# Refining an antibody against an Hpt domain

The target was an Hpt domain protein from Gammaproteobacteria, a type of helical module known for relaying phosphoryl groups in signalling. The site was a largely helical surface mixing hydrophobic and charged side chains, and the binder was an antibody Fv.

Target sequence: MSHIDTQLLQQYIDMLGLAGIEESVRAFHNVIPDYMEALETNLLAKDSGGFRKQAHKIKGACRSIGFKRLATEMEYFEKAPWSWPEVTQKVASWDSKYQEDRALLDTWLQQAGNG

Starting design: VH: QVQLQQSGPGLVKPSGTLSLTCAVSGASDSIMIFWSWVRQSPGRGLEWIGGILDIFFTLYSPSLKSRVTMSVDQPKNQFSLHLTSVTAADTAVYYCARQEGTDEYWGQGTLVTVSS VL: DIQLTQSPSSLSVSVGDRVTITCRASQAISKYLAWYQQKPGKAPKLLLYAFGKLASGVPSRFSGSGSGTDFTLTISSLQPEDFATYYCQHQDGGSFFGGGTKVEIK

Predicted starting complex, target first:
Amino acid sequence: MSHIDTQLLQQYIDMLGLAGIEESVRAFHNVIPDYMEALETNLLAKDSGGFRKQAHKIKGACRSIGFKRLATEMEYFEKAPWSWPEVTQKVASWDSKYQEDRALLDTWLQQAGNG
Amino acid sequence: QVQLQQSGPGLVKPSGTLSLTCAVSGASDSIMIFWSWVRQSPGRGLEWIGGILDIFFTLYSPSLKSRVTMSVDQPKNQFSLHLTSVTAADTAVYYCARQEGTDEYWGQGTLVTVSS
Amino acid sequence: DIQLTQSPSSLSVSVGDRVTITCRASQAISKYLAWYQQKPGKAPKLLLYAFGKLASGVPSRFSGSGSGTDFTLTISSLQPEDFATYYCQHQDGGSFFGGGTKVEIK
């Protein structure tokens, strides 16, 4: 429920139609592995500036398709006074959160398509 | 106040590449941004060419997909169109548009003539 | 691809008239139909989107209706600023425009 922004998604459907949103969501899923790999590269190098810049990029992508919880976590990576052990753990658990929220989004889009 | 300013050459030779740029000022921090190019000719009216959702989701008109590319230069807030292999049929007024949620803003239009 | 056929191609009307413009789709479409207004030398302006929702700042004299393949734009009482060309648009991944309807002063 608070994981995805269904109001934003409905506004996107109003603008682009359902087919347009489905294409945009597919594009997100195709690029996100590379975005996360770049984030992890900065983490391994202990490059705080690069890590925060990459987190900003991922935050924008997540917000654009309504991944609210994932965007909030990326905002934390971008702006908060964290430690490397802390963010290492959070990055390691990212994929499971992503798969959970992806399933919620897919389910919601299927229901929007039946309306 | 969001404003879109178009620039680019108004004359292109056949087989050449049509290139236009749209610069935005006064843009909001909205995350619901859709950029598009639309063209208009006396014989065919309005025709959507394609668009970009934010900076990386690209949608093209099926009839133009093989000849069109679009891009966003995020630091400059610029949105560009490239259409290759042009013919006289591509002569039109080209408009850029920016959708911020349910608000829509348009550039001033650029007449592009494809002529020898 | 979806074709949108507008009728009539032009209207000659007076201030205060009720104006109805139709848009017919070549196949049944969803509720993603928009209407645009365009004045000479100007870019199009969005009037209605997502079937019949008014865009920001658009007066309530504009309304949209229809279903399946047949859609209408209605101006309940034409004002002097409403003389323009009107286009319907369908957007669902791709986008297609109708041929336009010119509303002229009688």

All structures were predicted, and every verdict on binding was computed from them rather than measured. H: and L: mark the antibody's heavy and light chains, each numbered sequentially, while unprefixed residues belong to the target. Each step mutated the working design, meaning the best so far, and was compared with it.

## The light-chain edge and heavy-chain aromatics

Step 1 was H:G101K+L:Y32F+L:G93E. The tyrosine packed against I13 and G17, while H:G101 grazed M15 and L:G93 grazed L16, A19 and G20. Binding with these mutations was predicted to worsen sharply. No reliable pose emerged, perhaps because long, charged side chains did not fit where the glycines had been.

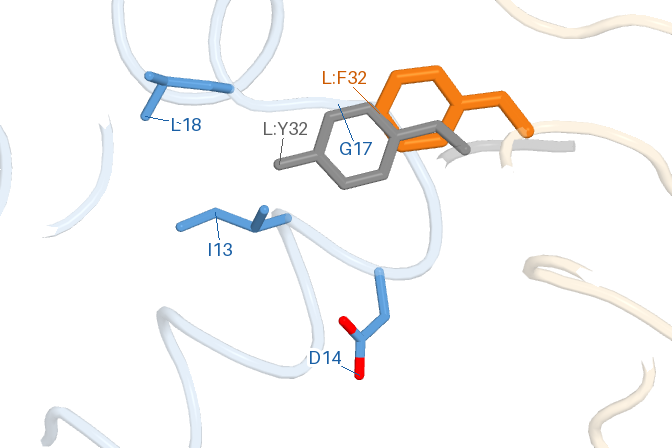
L:Y32F beside I13, D14, G17 and L18, with the old side chain gray, the new one orange and target residues blue. Each close-up shows one of several predicted models, with close polar atoms joined by dashes; the text follows the consensus of the predictions, so the two can differ.

Step 2, L:Y32H+L:D92P+L:G93A, changed two of the same positions along with L:D92, which touched G17 and hydrogen-bonded to the backbone of L18 and A19. The variant was predicted to lose affinity. Its placement was uncertain; proline cannot reproduce aspartate's side-chain hydrogen bonds, which may have contributed.

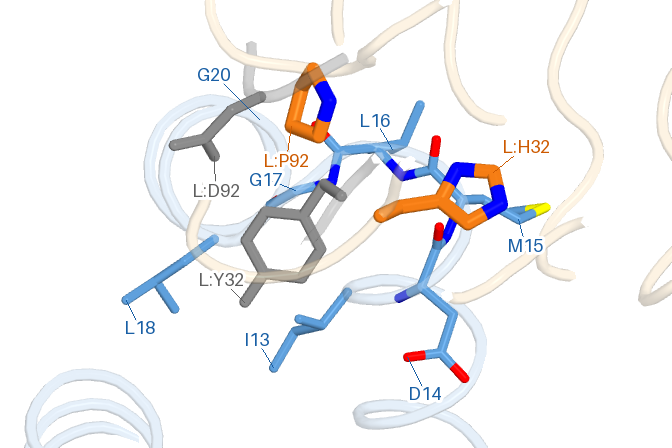
L:Y32H and L:D92P overlaid on the earlier pose, near I13, G17 and L18.

Step 3 was H:F34S+H:F56R+H:L59G. H:F34 rested on L16, H:F56 lay against F28, V31 and A61, and H:L59 brushed E23. These mutations greatly weakened predicted binding. The complex could not be modelled confidently, plausibly because serine and arginine suit greasy surfaces poorly.

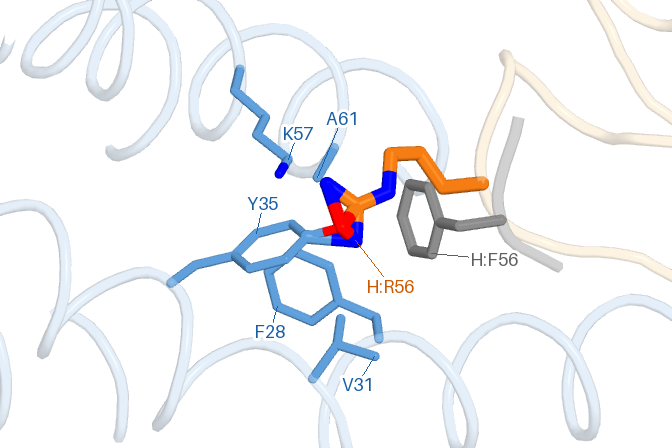
H:F56R beside F28, V31, Y35 and A61.

## CDR-H1 and the surrounding loops

Step 4 was H:M32P+H:T102Q+L:G52D. The methionine packed against L8 and Y12; the other two had no stable contact. Predicted binding improved greatly, and this became the working design.

H:P32 touched L8 and R63, H:Q102 reached Q11, and L:D52 stayed clear of the target. The backbones of H:P32, H:Q99 and H:G101 now hydrogen-bonded to Y12, and L:Q91 gained a backbone bond with G17, although H:I31 stopped packing on R63. Proline may have stiffened the loop in a useful shape, but its contribution was not isolated.

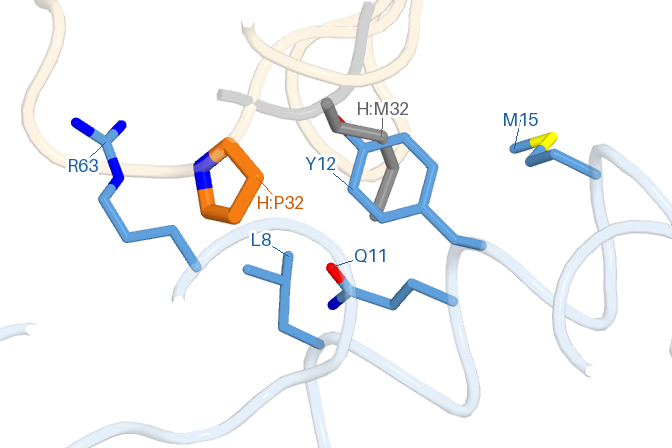
H:M32P among L8, Q11, Y12, M15 and R63.

Step 5 was H:F34D+H:F56V+H:F57E. By now H:F34 covered Y12 and L16, H:F56 touched A27, F28, V31, Y35, A61 and S64, and H:F57 lay along E23, S24 and A27. The variant was expected to lose much of its affinity. No convincing pose remained. Stripping out the rings probably cost hydrophobic burial, and the glutamate may have repelled E23.

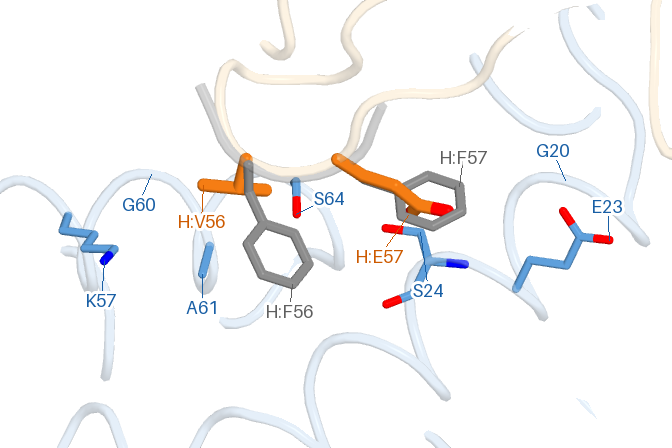
H:F56V and H:F57E overlaid on the earlier pose, near E23, S24, A61 and S64.

Step 6, H:F57R+L:Y49P+L:D92S, replaced the ring beside E23, a framework tyrosine lying on D14 and M15, and the aspartate bonded to L18 and A19. The combination severely weakened predicted binding. Its pose was unresolved. Arginine might have paired with E23, but any benefit was apparently outweighed by lost packing or a framework strand disturbed by proline.

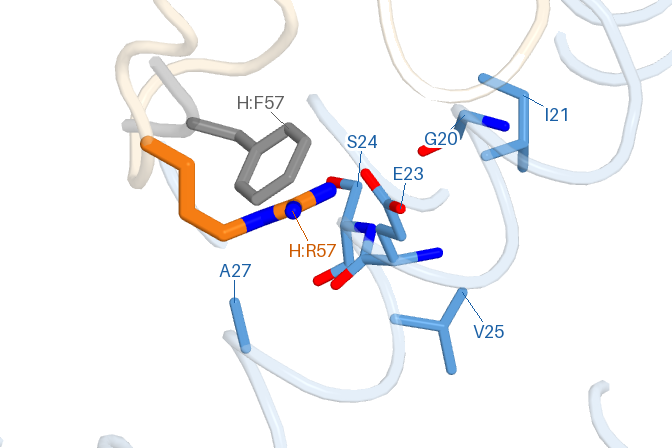
H:F57R overlaid on the earlier pose, near E23, S24 and A27.

Step 7 was H:D29I+H:D54G+H:Q99L. H:D29 made a backbone hydrogen bond to R63, H:D54 formed a salt bridge with it, and H:Q99 contacted Y12 and M15. Binding was predicted to worsen markedly. No dependable pose was found; removing both acids near R63 was one likely cost.

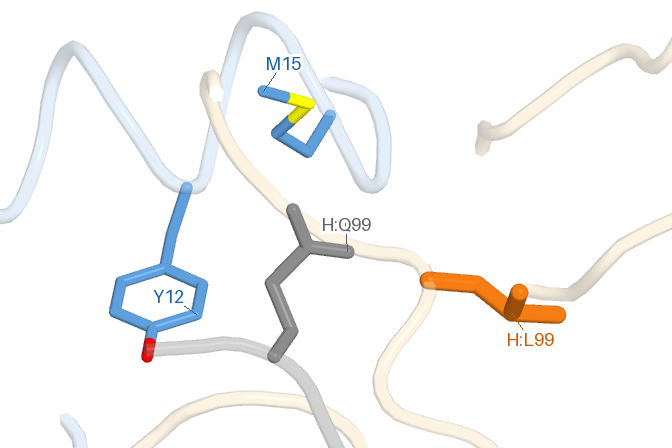
H:Q99L overlaid on the earlier pose, beside Y12 and M15.

## CDR-H2 and the light-chain contacts

Step 8 was H:S30L+H:F56I+H:L59V. H:S30 and H:L59 only skimmed R63 and E23, respectively, whereas H:F56 filled the patch around F28. The variant was predicted to keep about the same affinity, and the working design stayed.

H:I56 retained F28 and A61, H:L30 still skimmed R63, and H:V59 made no steady contact. H:F57 lost A27, and L:Q91 lost its bond with G17. A sizeable aliphatic side chain could apparently stand in for the ring at H:56.

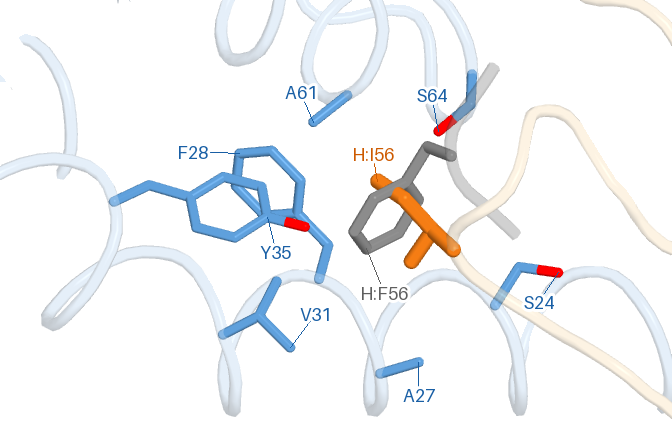
H:F56I beside A27, F28, V31, Y35 and A61.

Step 9 was H:F34S+H:I55V+H:Q99H. H:I55 packed on H56 and G60 of the target, while the other two covered Y12, M15 and L16 between them. The mutations weakened predicted binding.

H:S34 merely grazed Y12, H:V55 grazed G60, and H:H99 kept only M15. Backbone bonds to Y12 rearranged, with H:I33 replacing the earlier partners. Losing the ring over L16 probably mattered.

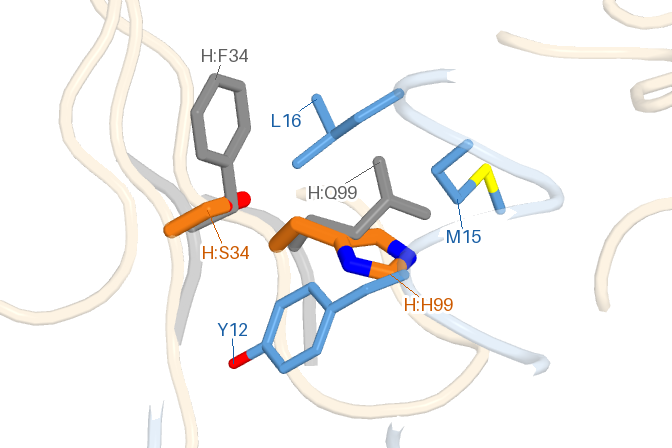
H:Q99H and H:F34S beside Y12, M15 and L16.

Step 10 was H:I31V+L:Y32T+L:G93H. H:I31 bonded to R63 through its backbone, L:Y32 spanned I13, D14, G17 and L18, and L:G93 lay lightly against L16, A19, G20 and E23. Computed binding worsened steeply. The pose was indeterminate. Threonine may have covered too little surface, while histidine may have crowded the glycine's space.

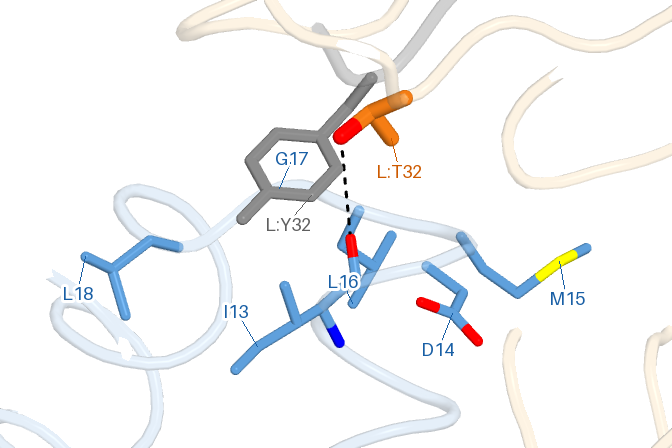
L:Y32T beside I13, D14, G17 and L18.

Step 11, H:L59S+L:Y32R+L:Q91E, changed the leucine near E23, the same tyrosine, and L:Q91, which packed on L16 and shared a backbone bond with G17. A large loss of affinity was predicted. No trustworthy pose formed, possibly because new charges beside I13 and L16 were costly to bury.

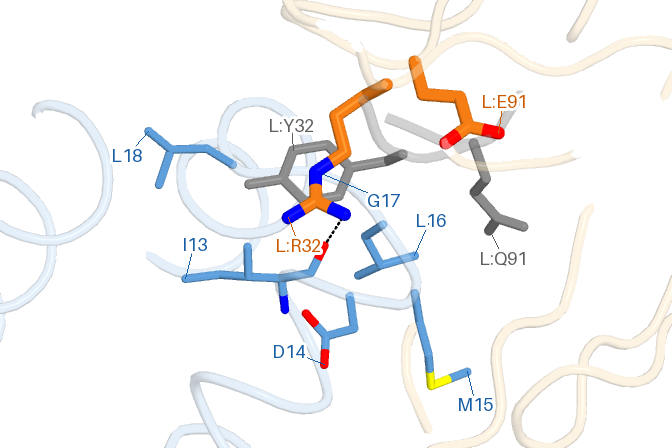
L:Y32R and L:Q91E near I13, D14, L16 and G17.

Step 12 was H:P32S+H:I55Q+L:Y32F. The proline touched L8, R63 and Y12, the isoleucine touched H56 and G60, and the tyrosine spanned I13, D14, G17 and L18. These changes weakened predicted binding.

H:S32 packed and hydrogen-bonded with Y12 but left L8 and R63, H:Q55 had no steady partner, and L:F32 lost L18. H:F56 also slipped off A27 and F28, though H:F57 picked up F28. A looser CDR-H1 may have unsettled the neighbouring loop.

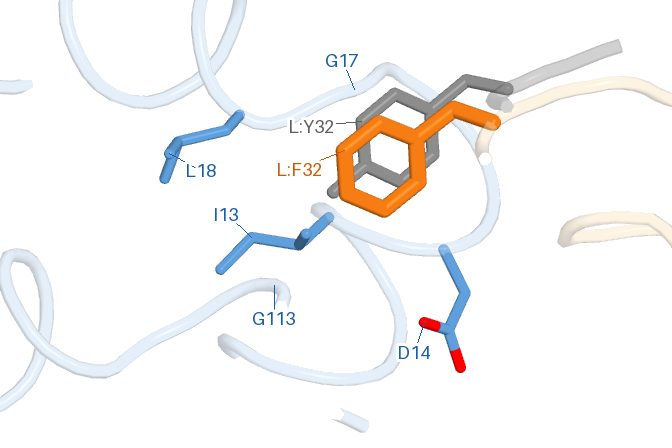
L:Y32F beside I13, D14, G17 and L18.

## The CDR3 loops and the R63 side

Step 13 was H:I31E+H:Q99V+L:Q91A. H:I31 held its backbone bond to R63, H:Q99 contacted Y12 and M15, and L:Q91 contacted L16 and G17. Binding was predicted to improve, and all three mutations were carried forward.

H:E31 kept the backbone bond, H:V99 just brushed Q11 and M15, and L:A91 packed on M15 and L16. H:D29 gained salt bridges with K59 and K79, though it also approached the like-charged E78. Backbone bonds to Y12 and the H:Q102 contact with Q11 disappeared. Smaller side chains may have let the antibody settle into better charge pairing.

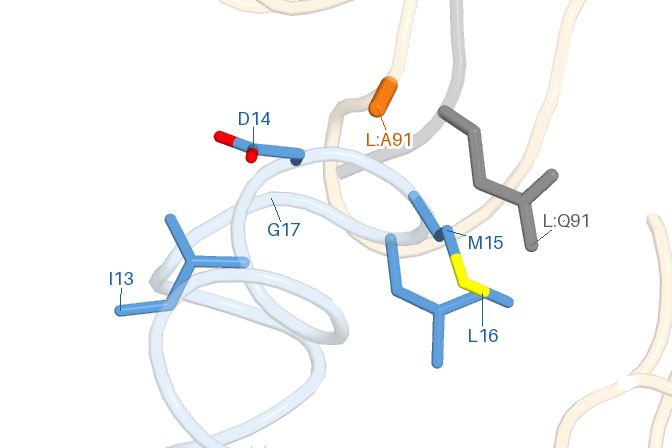
L:Q91A beside M15, L16 and G17.

Step 14 was H:D54G+H:G101K+L:Y32I. H:D54 packed on G60 and salt-bridged R63, H:G101 bonded to Q11 through its backbone, and L:Y32 touched I13, D14 and G17. The variant was expected to lose a great deal of affinity.

The pose shifted. H:K101 kept Q11 and L:I32 added L16, but H:G54 offered only a backbone bond to Y12, and H:D29 lost K59 and R63. As in step 7, the acid at H:54 looked like an anchor.

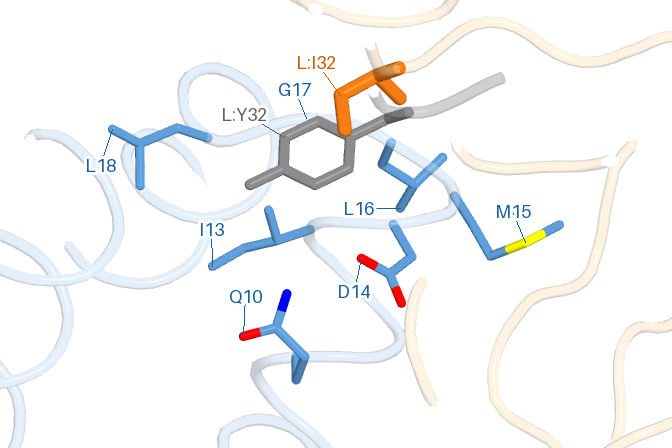
L:Y32I near I13, D14, L16 and G17.

Step 15 was H:I33L+L:A91Q+L:G93E. H:I33 grazed Y12 and R63, L:A91 sat on M15 and L16, and L:G93 shared a backbone hydrogen bond with L16. The mutations strongly weakened predicted binding.

H:L33 gained a backbone bond to Y12, but L:Q91 touched only L16, and L:E93 traded its bond for packing on A19. H:D29 again lost K59 and R63. Added bulk in CDR-L3 may have pushed the antibody out of position.

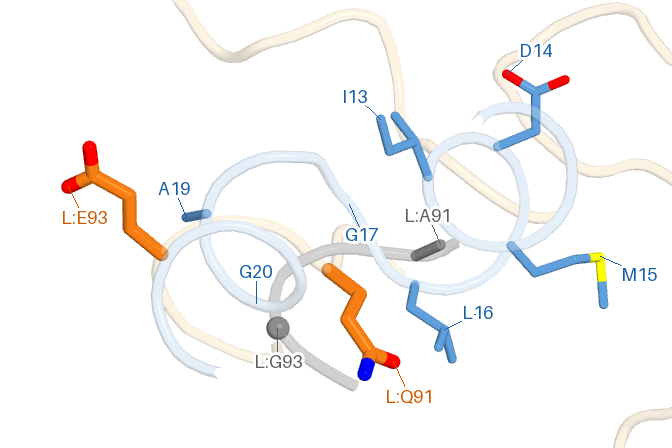
L:A91Q and L:G93E near M15, L16, G17 and A19.

## The CDR-H2 loop

Step 16 was H:I55T+H:F57Y+L:Q89M. H:I55 packed on H56 and G60, H:F57 lay along E23, S24 and A27, and L:Q89 grazed M15. Predicted binding improved, making this the working design.

H:Y57 preserved the ring's packing and added a hydrogen bond to E23, a plausible source of the gain. H:T55 and L:M89 touched the target only lightly. Elsewhere, H:D54 reached S64, H:L59 reached G20, L:K31 bonded to the G115 backbone, and H:D29 moved away from E78.

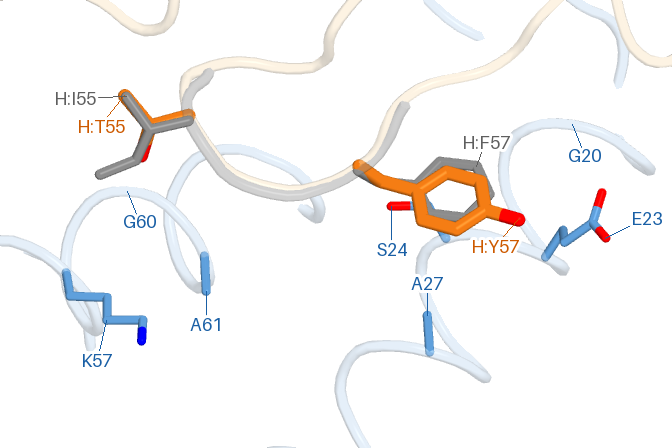
H:F57Y and H:I55T near E23, S24, A27 and G60.

Step 17 was H:L53F+H:T55I+H:E100D. H:L53 packed on Y12 and S64, H:T55 brushed G60, and H:E100 had no stable contact. The variant was predicted to lose affinity heavily.

H:F53 spread across Y12, L16, I21, S24 and I65, H:I55 touched K57, and H:D100 remained unengaged. However, H:D54 lost its R63 salt bridge, and H:D29 neared E75 and E78. The larger ring may have bought packing at the expense of charge pairing.

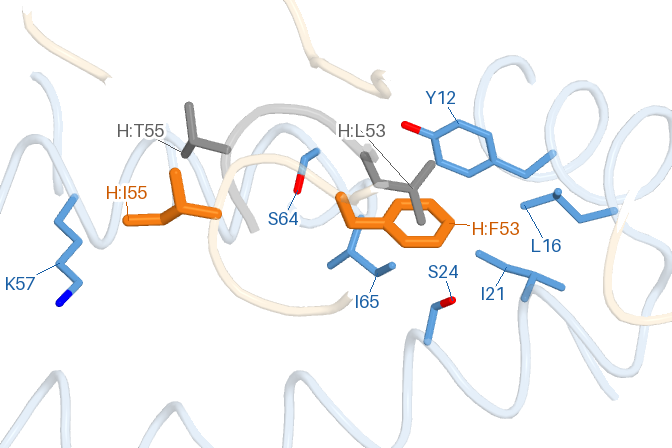
H:L53F and H:T55I near Y12, L16, I21, K57 and I65.

## The resulting interface

The best design came from step 16 and also carried the mutations of steps 4 and 13. It had a confidently modelled interface and far better predicted binding than the start.

Final design: VH: QVQLQQSGPGLVKPSGTLSLTCAVSGASDSEPIFWSWVRQSPGRGLEWIGGILDTFYTLYSPSLKSRVTMSVDQPKNQFSLHLTSVTAADTAVYYCARVEGQDEYWGQGTLVTVSS VL: DIQLTQSPSSLSVSVGDRVTITCRASQAISKYLAWYQQKPGKAPKLLLYAFDKLASGVPSRFSGSGSGTDFTLTISSLQPEDFATYYCMHADGGSFFGGGTKVEIK

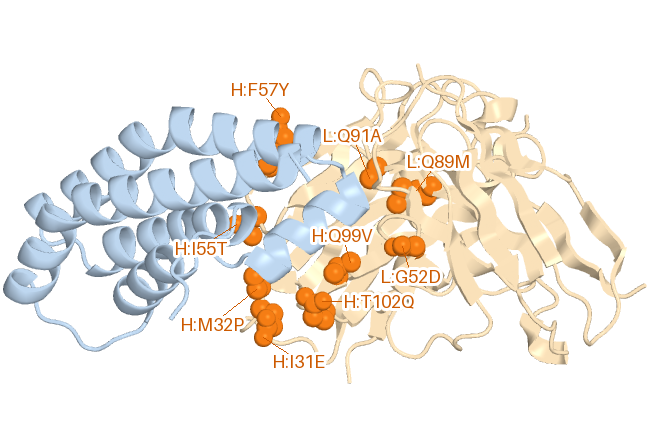
The final complex, with the target pale blue, the binder pale orange and side chains that differ from the start as orange spheres.

Because mutations always came in groups, each positional preference is an inference. The predictions favor hydrophobic cover at the centre: an aromatic H:34 over Y12, M15 and L16, and phenylalanine or isoleucine at H:56 against F28 and A61. At H:57 they favor tyrosine, which can both pack and hydrogen-bond to E23.

On the basic side of the site, they favor aspartates at H:54 and H:29, facing R63 and K79, with proline at H:32 against L8 and R63. Near M15 and L16, they favor a small L:91 and glycine at L:93, allowing close backbone contact. L:Y32 against I13 seems worth keeping, since every variant that replaced it fared worse.

The patterns to avoid, by these predictions, are small polar or charged replacements for the central rings, added bulk at L:93, acids pressed toward E75 and E78, and extra packing that displaces the R63 salt bridge.